# Shaping a minibinder against a DUF2262 protein

The surface this binder covers runs from an exposed β-strand near the target's N-terminus, across loops rich in acidic residues, to the start of a helix. The target is a DUF2262 domain-containing protein from Clostridia, possibly just one domain of it.

Target sequence: MAEEPGKCRYIMGILEKNKKSKGTAFVYDENNDYYKMEINGIEFVCDSIHSDYEKHAVELAQAYEKRLPDIVDYLMPDIKEMFGITNPDVIANSLGKPSIDLDRGTLTYLEHTMDSLHIIEMEFDGIFTAFYNSCIDG

The 78-residue starting minibinder: RPPKRAGRMKIQAEIDYPEGTIVVWRDDAGNVQVRAYPAGVPYFLQRPRYNRYLYGADDASPEAIAAAVAEARAVLRQ

All structures and binding outcomes here are computed predictions, not laboratory measurements. Each mutant is made from, and compared with, the best binder so far, called the parent.

## 1. Arg5Pro and Arg47Gly

Between the parent and the Arg5Pro/Arg47Gly mutant, the better predicted binder is the parent. Both arginines sit in binder loops. Arg5 pairs with target Glu121, while Arg47 forms a salt bridge with target Asp125 and hydrogen-bonds to Tyr132. Their replacements keep almost none of this, though the blame cannot be divided here.

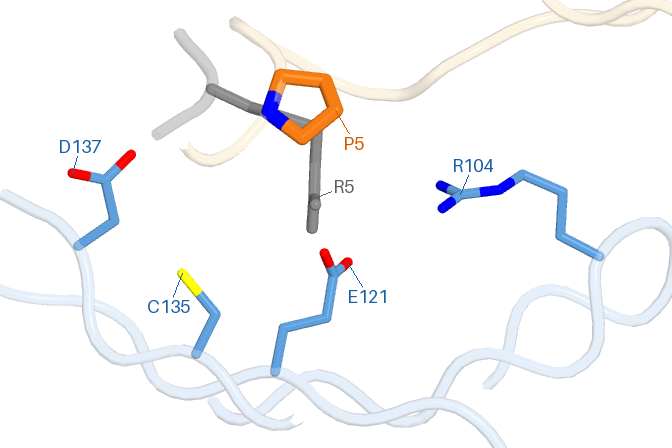
Arg5Pro near target Arg104, Glu121 and Asp137, with the old side chain gray, the new one orange and target residues blue. Each close-up shows one of several predicted models, with close polar atoms joined by dashes; the description keeps to bonds found in a majority of the models.

## 2. Asp16Lys

Modelling Asp16Lys suggests poorer binding. Asp16, on the binder's first strand, pairs backbone to backbone with target Lys7 and forms a salt bridge with target Arg9. Lysine holds neither contact, plausibly because it brings a positive charge up to an already positive strand.

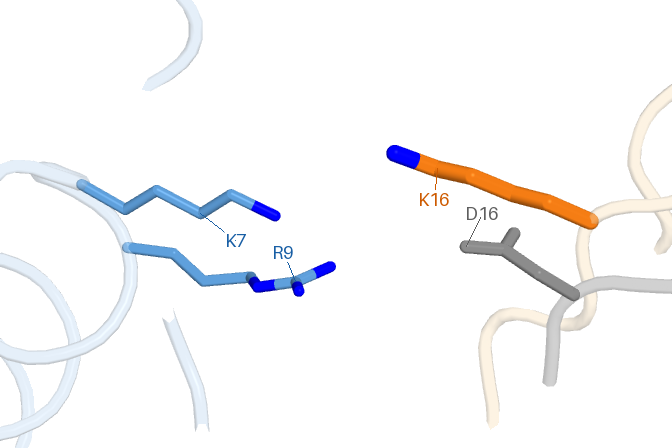
Asp16Lys beside target Lys7 and Arg9.

## 3. Ala13Glu and Phe44Tyr

With Ala13Glu and Phe44Tyr, predicted binding drops. Ala13 in the first strand rests against target Tyr10, which glutamate only grazes. At loop position 44, tyrosine preserves the packing against target His50, Asp52 and Tyr53, so the contacts make position 13 the likelier cause.

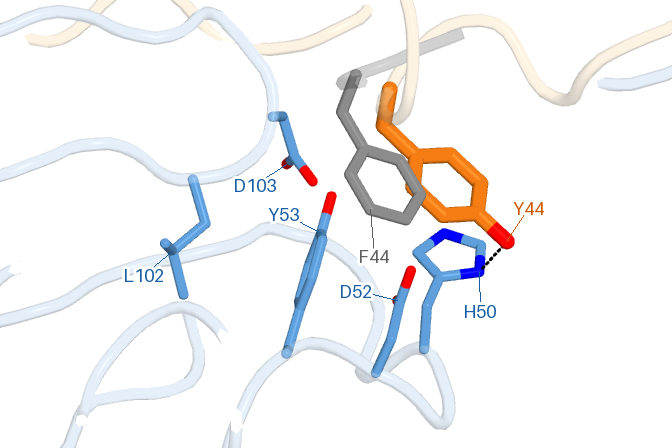
Phe44Tyr with target His50, Asp52 and Tyr53.

## 4. Ile11Pro

The thing to know about Ile11Pro is that it weakens the modelled interaction. The binder's Ile11 lies against target Asp47 and Asp103, and its backbone hydrogen-bonds to Asp47. Proline still touches Asp47, but the bond disappears, probably because proline has no backbone NH to donate.

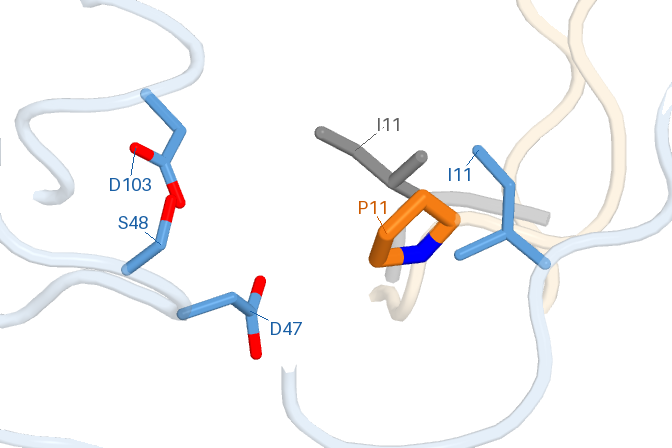
Binder change Ile11Pro among the target's Ile11, Asp47, Ser48 and Asp103.

## 5. Ala13Glu and Gln33Arg

As for Ala13Glu with Gln33Arg, the binder ends up with far worse predicted binding. In the parent, Ala13 meets target Tyr10, and Gln33 on the third strand hydrogen-bonds to target Arg104. The mutant cannot be placed reliably, so its contacts are unknown. Repulsion between the new arginine and Arg104 may add to any cost at position 13.

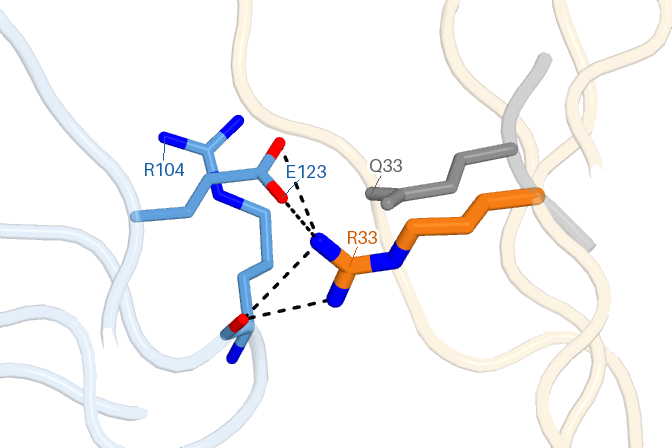
Gln33Arg near target Arg104 and Glu123.

## 6. Ile11Asn and Trp25Arg

After Ile11Asn and Trp25Arg, computed binding moves sharply downward. The parent's Ile11 covers target Asp47 and Asp103, while Trp25 on its second strand leans on target Asp103 and Arg104. No trustworthy arrangement emerges for the mutant. Losing hydrophobic bulk and adding positive charge near Arg104 are both plausible causes.

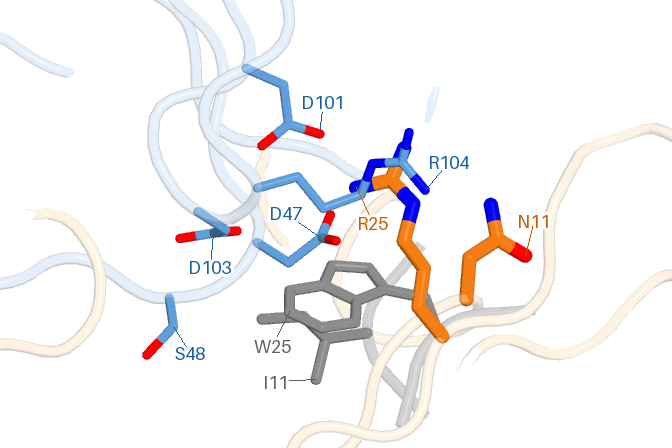
Trp25Arg and Ile11Asn laid onto the parent's pose, near target Asp47, Asp103 and Arg104.

## 7. Asp16Tyr and Phe44Val

Of the parent and the Asp16Tyr/Phe44Val mutant, the parent is predicted to bind better. Tyrosine at 16 gives up the bonds to target Lys7 and Arg9. Valine, shorter than phenylalanine, still reaches target Tyr53 but misses His50 and Asp52. Either loss could matter.

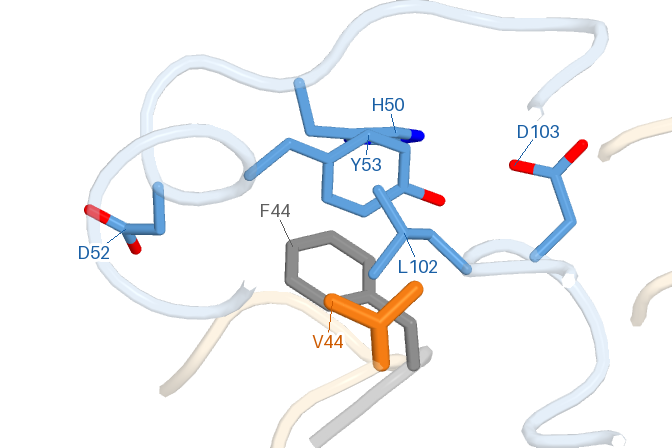
Phe44Val facing target His50, Asp52 and Tyr53.

## 8. Pro3Ile and Asp16Lys

The prediction for Pro3Ile with Asp16Lys points to poorer binding. Pro3, in the binder's N-terminal loop, has no lasting partner, and isoleucine merely brushes target Asp137. Lys16 again loses target Lys7 and Arg9, and that change was already unfavorable alone.

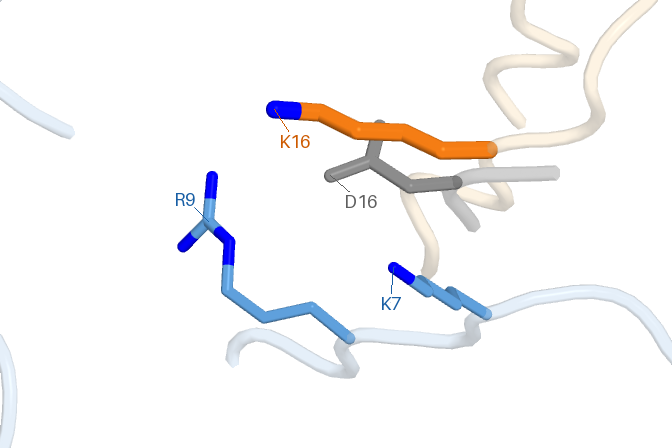
Asp16Lys next to target Lys7 and Arg9.

## 9. Ile15Ala and Arg73Pro

With Ile15Ala and Arg73Pro in place, modelled binding falls. Trimming Ile15 removes its packing against target Gly6 and Cys8. Replacing Arg73 removes salt bridges to target Glu3 and Glu4, and proline may also distort the binder's helix. Binder Glu14 loses its backbone pairing with target Arg9 as well.

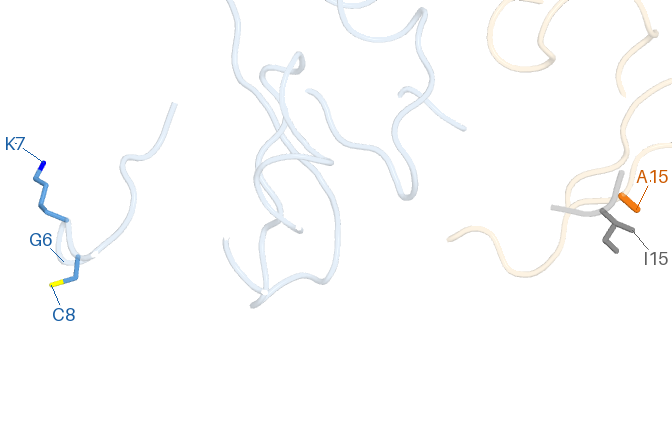
Ile15Ala alongside target Gly6, Lys7 and Cys8.

## 10. Phe44Met and Arg73Ala

Together, Phe44Met and Arg73Ala weaken the predicted interaction. Methionine keeps target His50 and Tyr53 but loses Asp52, and alanine cannot pair with target Glu3 and Glu4. Since alanine suits a helix, the missing charge or the missing ring seems a likelier explanation than a damaged fold.

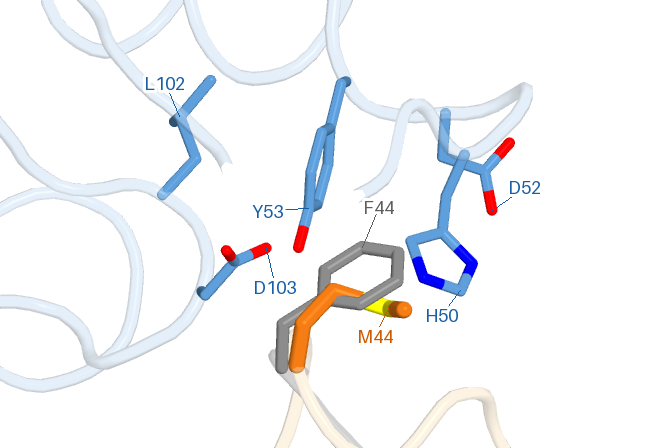
Phe44Met near target His50, Asp52 and Tyr53.

## 11. Phe44Tyr

As for Phe44Tyr alone, the mutant is expected to bind about as well as the parent, which stays. The ring still sits against target His50, Asp52 and Tyr53, and a new hydrogen bond to Asp52 brings no clear benefit. This points to Ala13Glu as the liability in mutant 3.

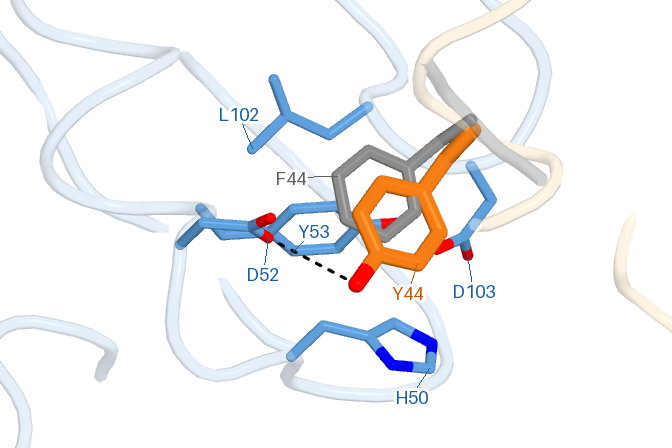
Phe44Tyr beside target His50, Asp52 and Tyr53.

## 12. Arg5Glu and Tyr53Phe

After Arg5Glu and Tyr53Phe, computed binding moves neither up nor down, and neither change is kept. Position 5 loses its links to target Glu121 and Asp137 but also escapes the like charge of target Arg104, effects that may cancel. The binder's own Tyr53, on its fourth strand, only skims target Glu123, so phenylalanine has little contact to lose.

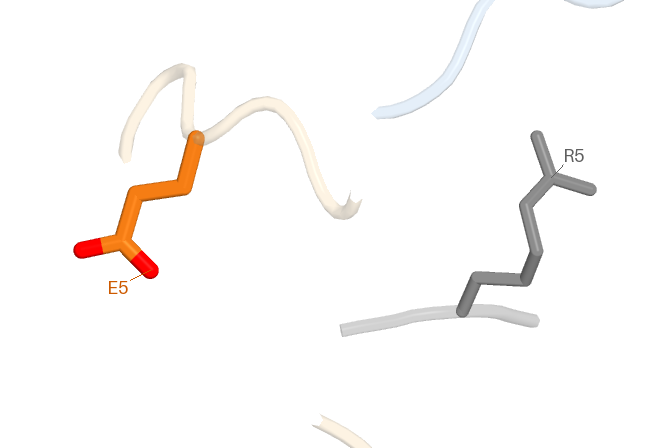
Arg5Glu, with the old binder laid onto the new pose and no target residue close enough to draw.

## 13. Glu14Ile

Between the parent and the Glu14Ile mutant, the better predicted binder is the mutant, which becomes the new parent. Isoleucine retains the backbone pairing and packing with target Arg9, while giving up glutamate's salt bridge to it and hydrogen bond to target Ser48.

Why would losing polar contacts help? Branched isoleucine favors β-strands and may steady this one, and exposed salt bridges often contribute little because water competes for both partners.

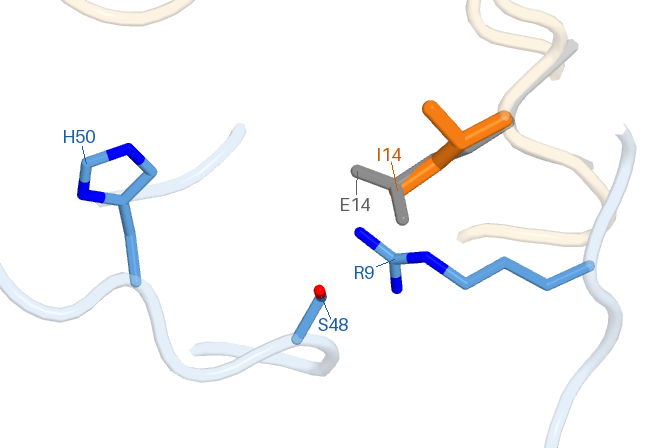
Glu14Ile with target Arg9, Ser48 and His50.

## 14. Ile15Tyr and Arg47Val

Modelling Ile15Tyr with Arg47Val suggests weaker binding. At position 15, packing shifts from target Gly6 to Cys8. At 47, valine still meets target Asp125 but falls short of Tyr132. An awkward ring on the strand, a shorter reach from the loop, or both could be responsible.

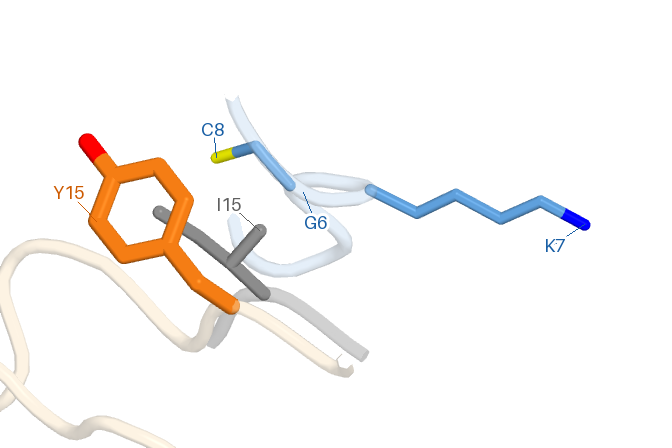
Ile15Tyr alongside target Gly6, Lys7 and Cys8.

## 15. Gln33Glu and Asn51Ser

With Gln33Glu and Asn51Ser, predicted binding rises, and both carry forward. The hydrogen bond from position 33 to target Arg104 becomes a salt bridge, while position 51 on the fourth strand has no stable partner before or after. Charge pairing is the natural inference and fits the result with Gln33Arg, although neither change at 33 is tested alone.

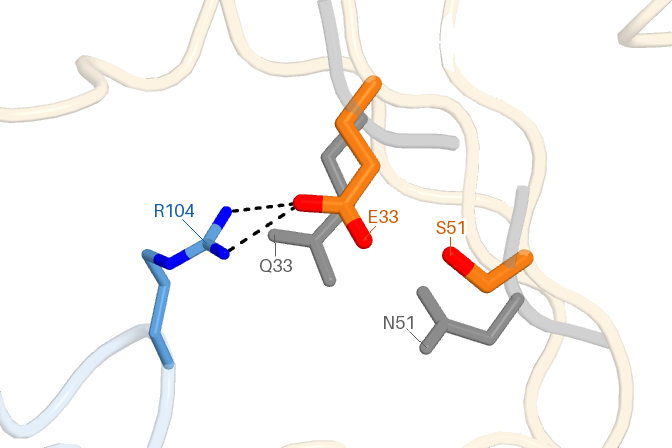
Gln33Glu and Asn51Ser, shown with target Arg104.

## 16. Lys10Arg and Arg47Met

What Lys10Arg and Arg47Met do together is weaken the modelled interaction. Lys10, on the first strand, forms a salt bridge with target Asp33 and lies against Asp47. Arginine instead hydrogen-bonds to the backbone of target Asn32 and Asp33. Methionine at 47 keeps target Tyr132 but loses Asp125. Both changes may be poorer matches for these acidic patches.

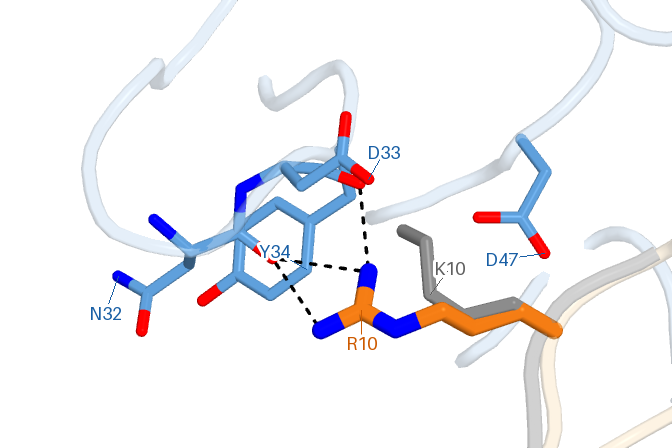
Lys10Arg among target Asn32, Asp33, Tyr34 and Asp47.

## 17. Asp28Ser and Arg52Val

As for Asp28Ser with Arg52Val, the binder ends up with better predicted binding, and both changes are kept. Neither loop position 28 nor fourth-strand position 52 engages the target consistently, before or after, so the contacts do not explain the gain. An effect on the binder's own fold is possible.

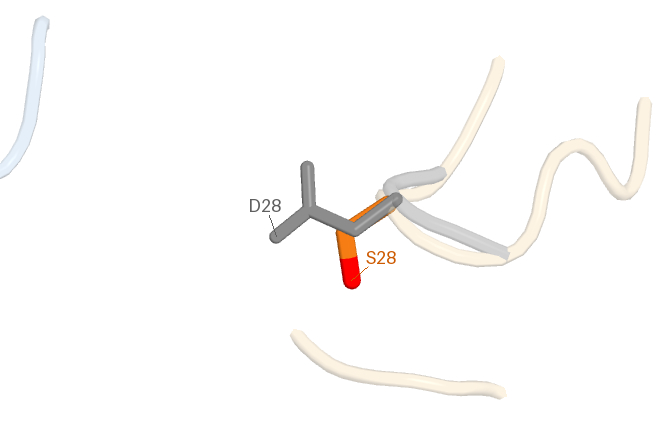
Asp28Ser, with no target residue near enough to draw.

## 18. Ile11Val and Phe44Leu

After Ile11Val and Phe44Leu, computed binding moves steeply downward. Valine keeps the backbone hydrogen bond to target Asp47 but no longer presses against that residue. Leucine holds target Tyr53 and picks up Leu102, but loses His50 and His56. Next door, binder Leu45 loses its backbone bond to target Gly126. Two conservative changes may thus loosen separate parts of the interface at once.

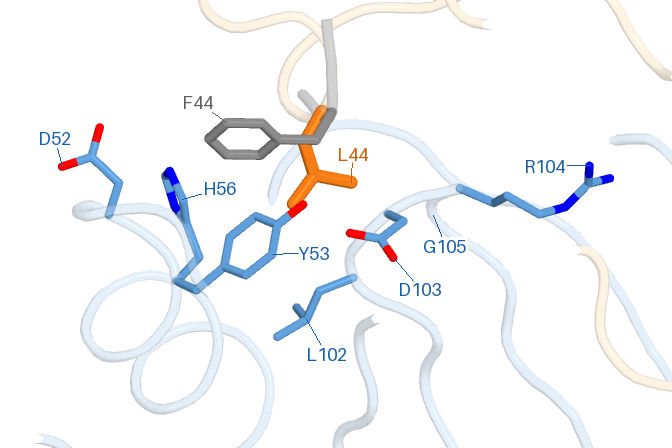
Phe44Leu near target Tyr53, His56 and Leu102.

## What this target wants from a binder

The best design is mutant 17, predicted to bind far better than the start. It carries Glu14Ile, Asp28Ser, Gln33Glu, Asn51Ser and Arg52Val.

Final sequence: RPPKRAGRMKIQAIIDYPEGTIVVWRDSAGNVEVRAYPAGVPYFLQRPRYSVYLYGADDASPEAIAAAVAEARAVLRQ

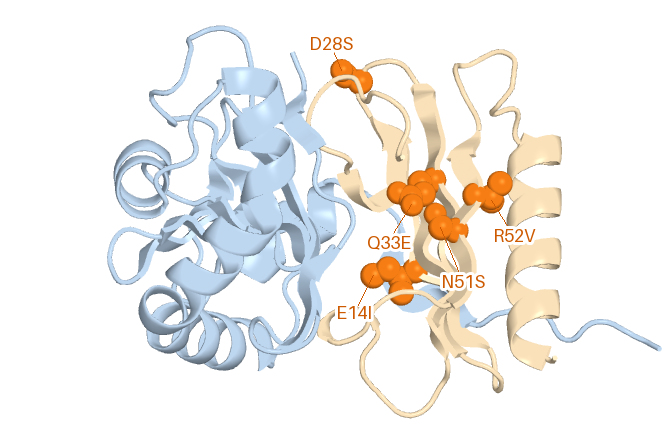
The final complex, with the target pale blue, the binder pale orange and side chains that differ from the start as orange spheres.

The predictions favor a binder strand that pairs with the target's N-terminal strand. It does best with isoleucine at 11 and 14, and with aspartate at 16 facing target Arg9. Proline at 11, lysine at 16 and apparently glutamate at 13 are worth avoiding. Both mutants that replace Ile15 also fare worse, though each carries a second change.

Around target Arg104, the predictions favor binder Trp25 for packing and Glu33 for opposite charge. Both mutants that bring an arginine here do far worse. Against target His50 and Tyr53, they favor an aromatic ring at binder position 44, either phenylalanine or tyrosine.

The target's acidic patches are met by binder Arg8, Lys10, Arg35, Arg73 and Arg77, while Arg47 reaches target Tyr132. Paired changes suggest keeping Lys10, Arg47 and Arg73, whereas Arg5 appears replaceable. Serine at 28 and valine at 52 are favored as a pair, even without steady contact with the target.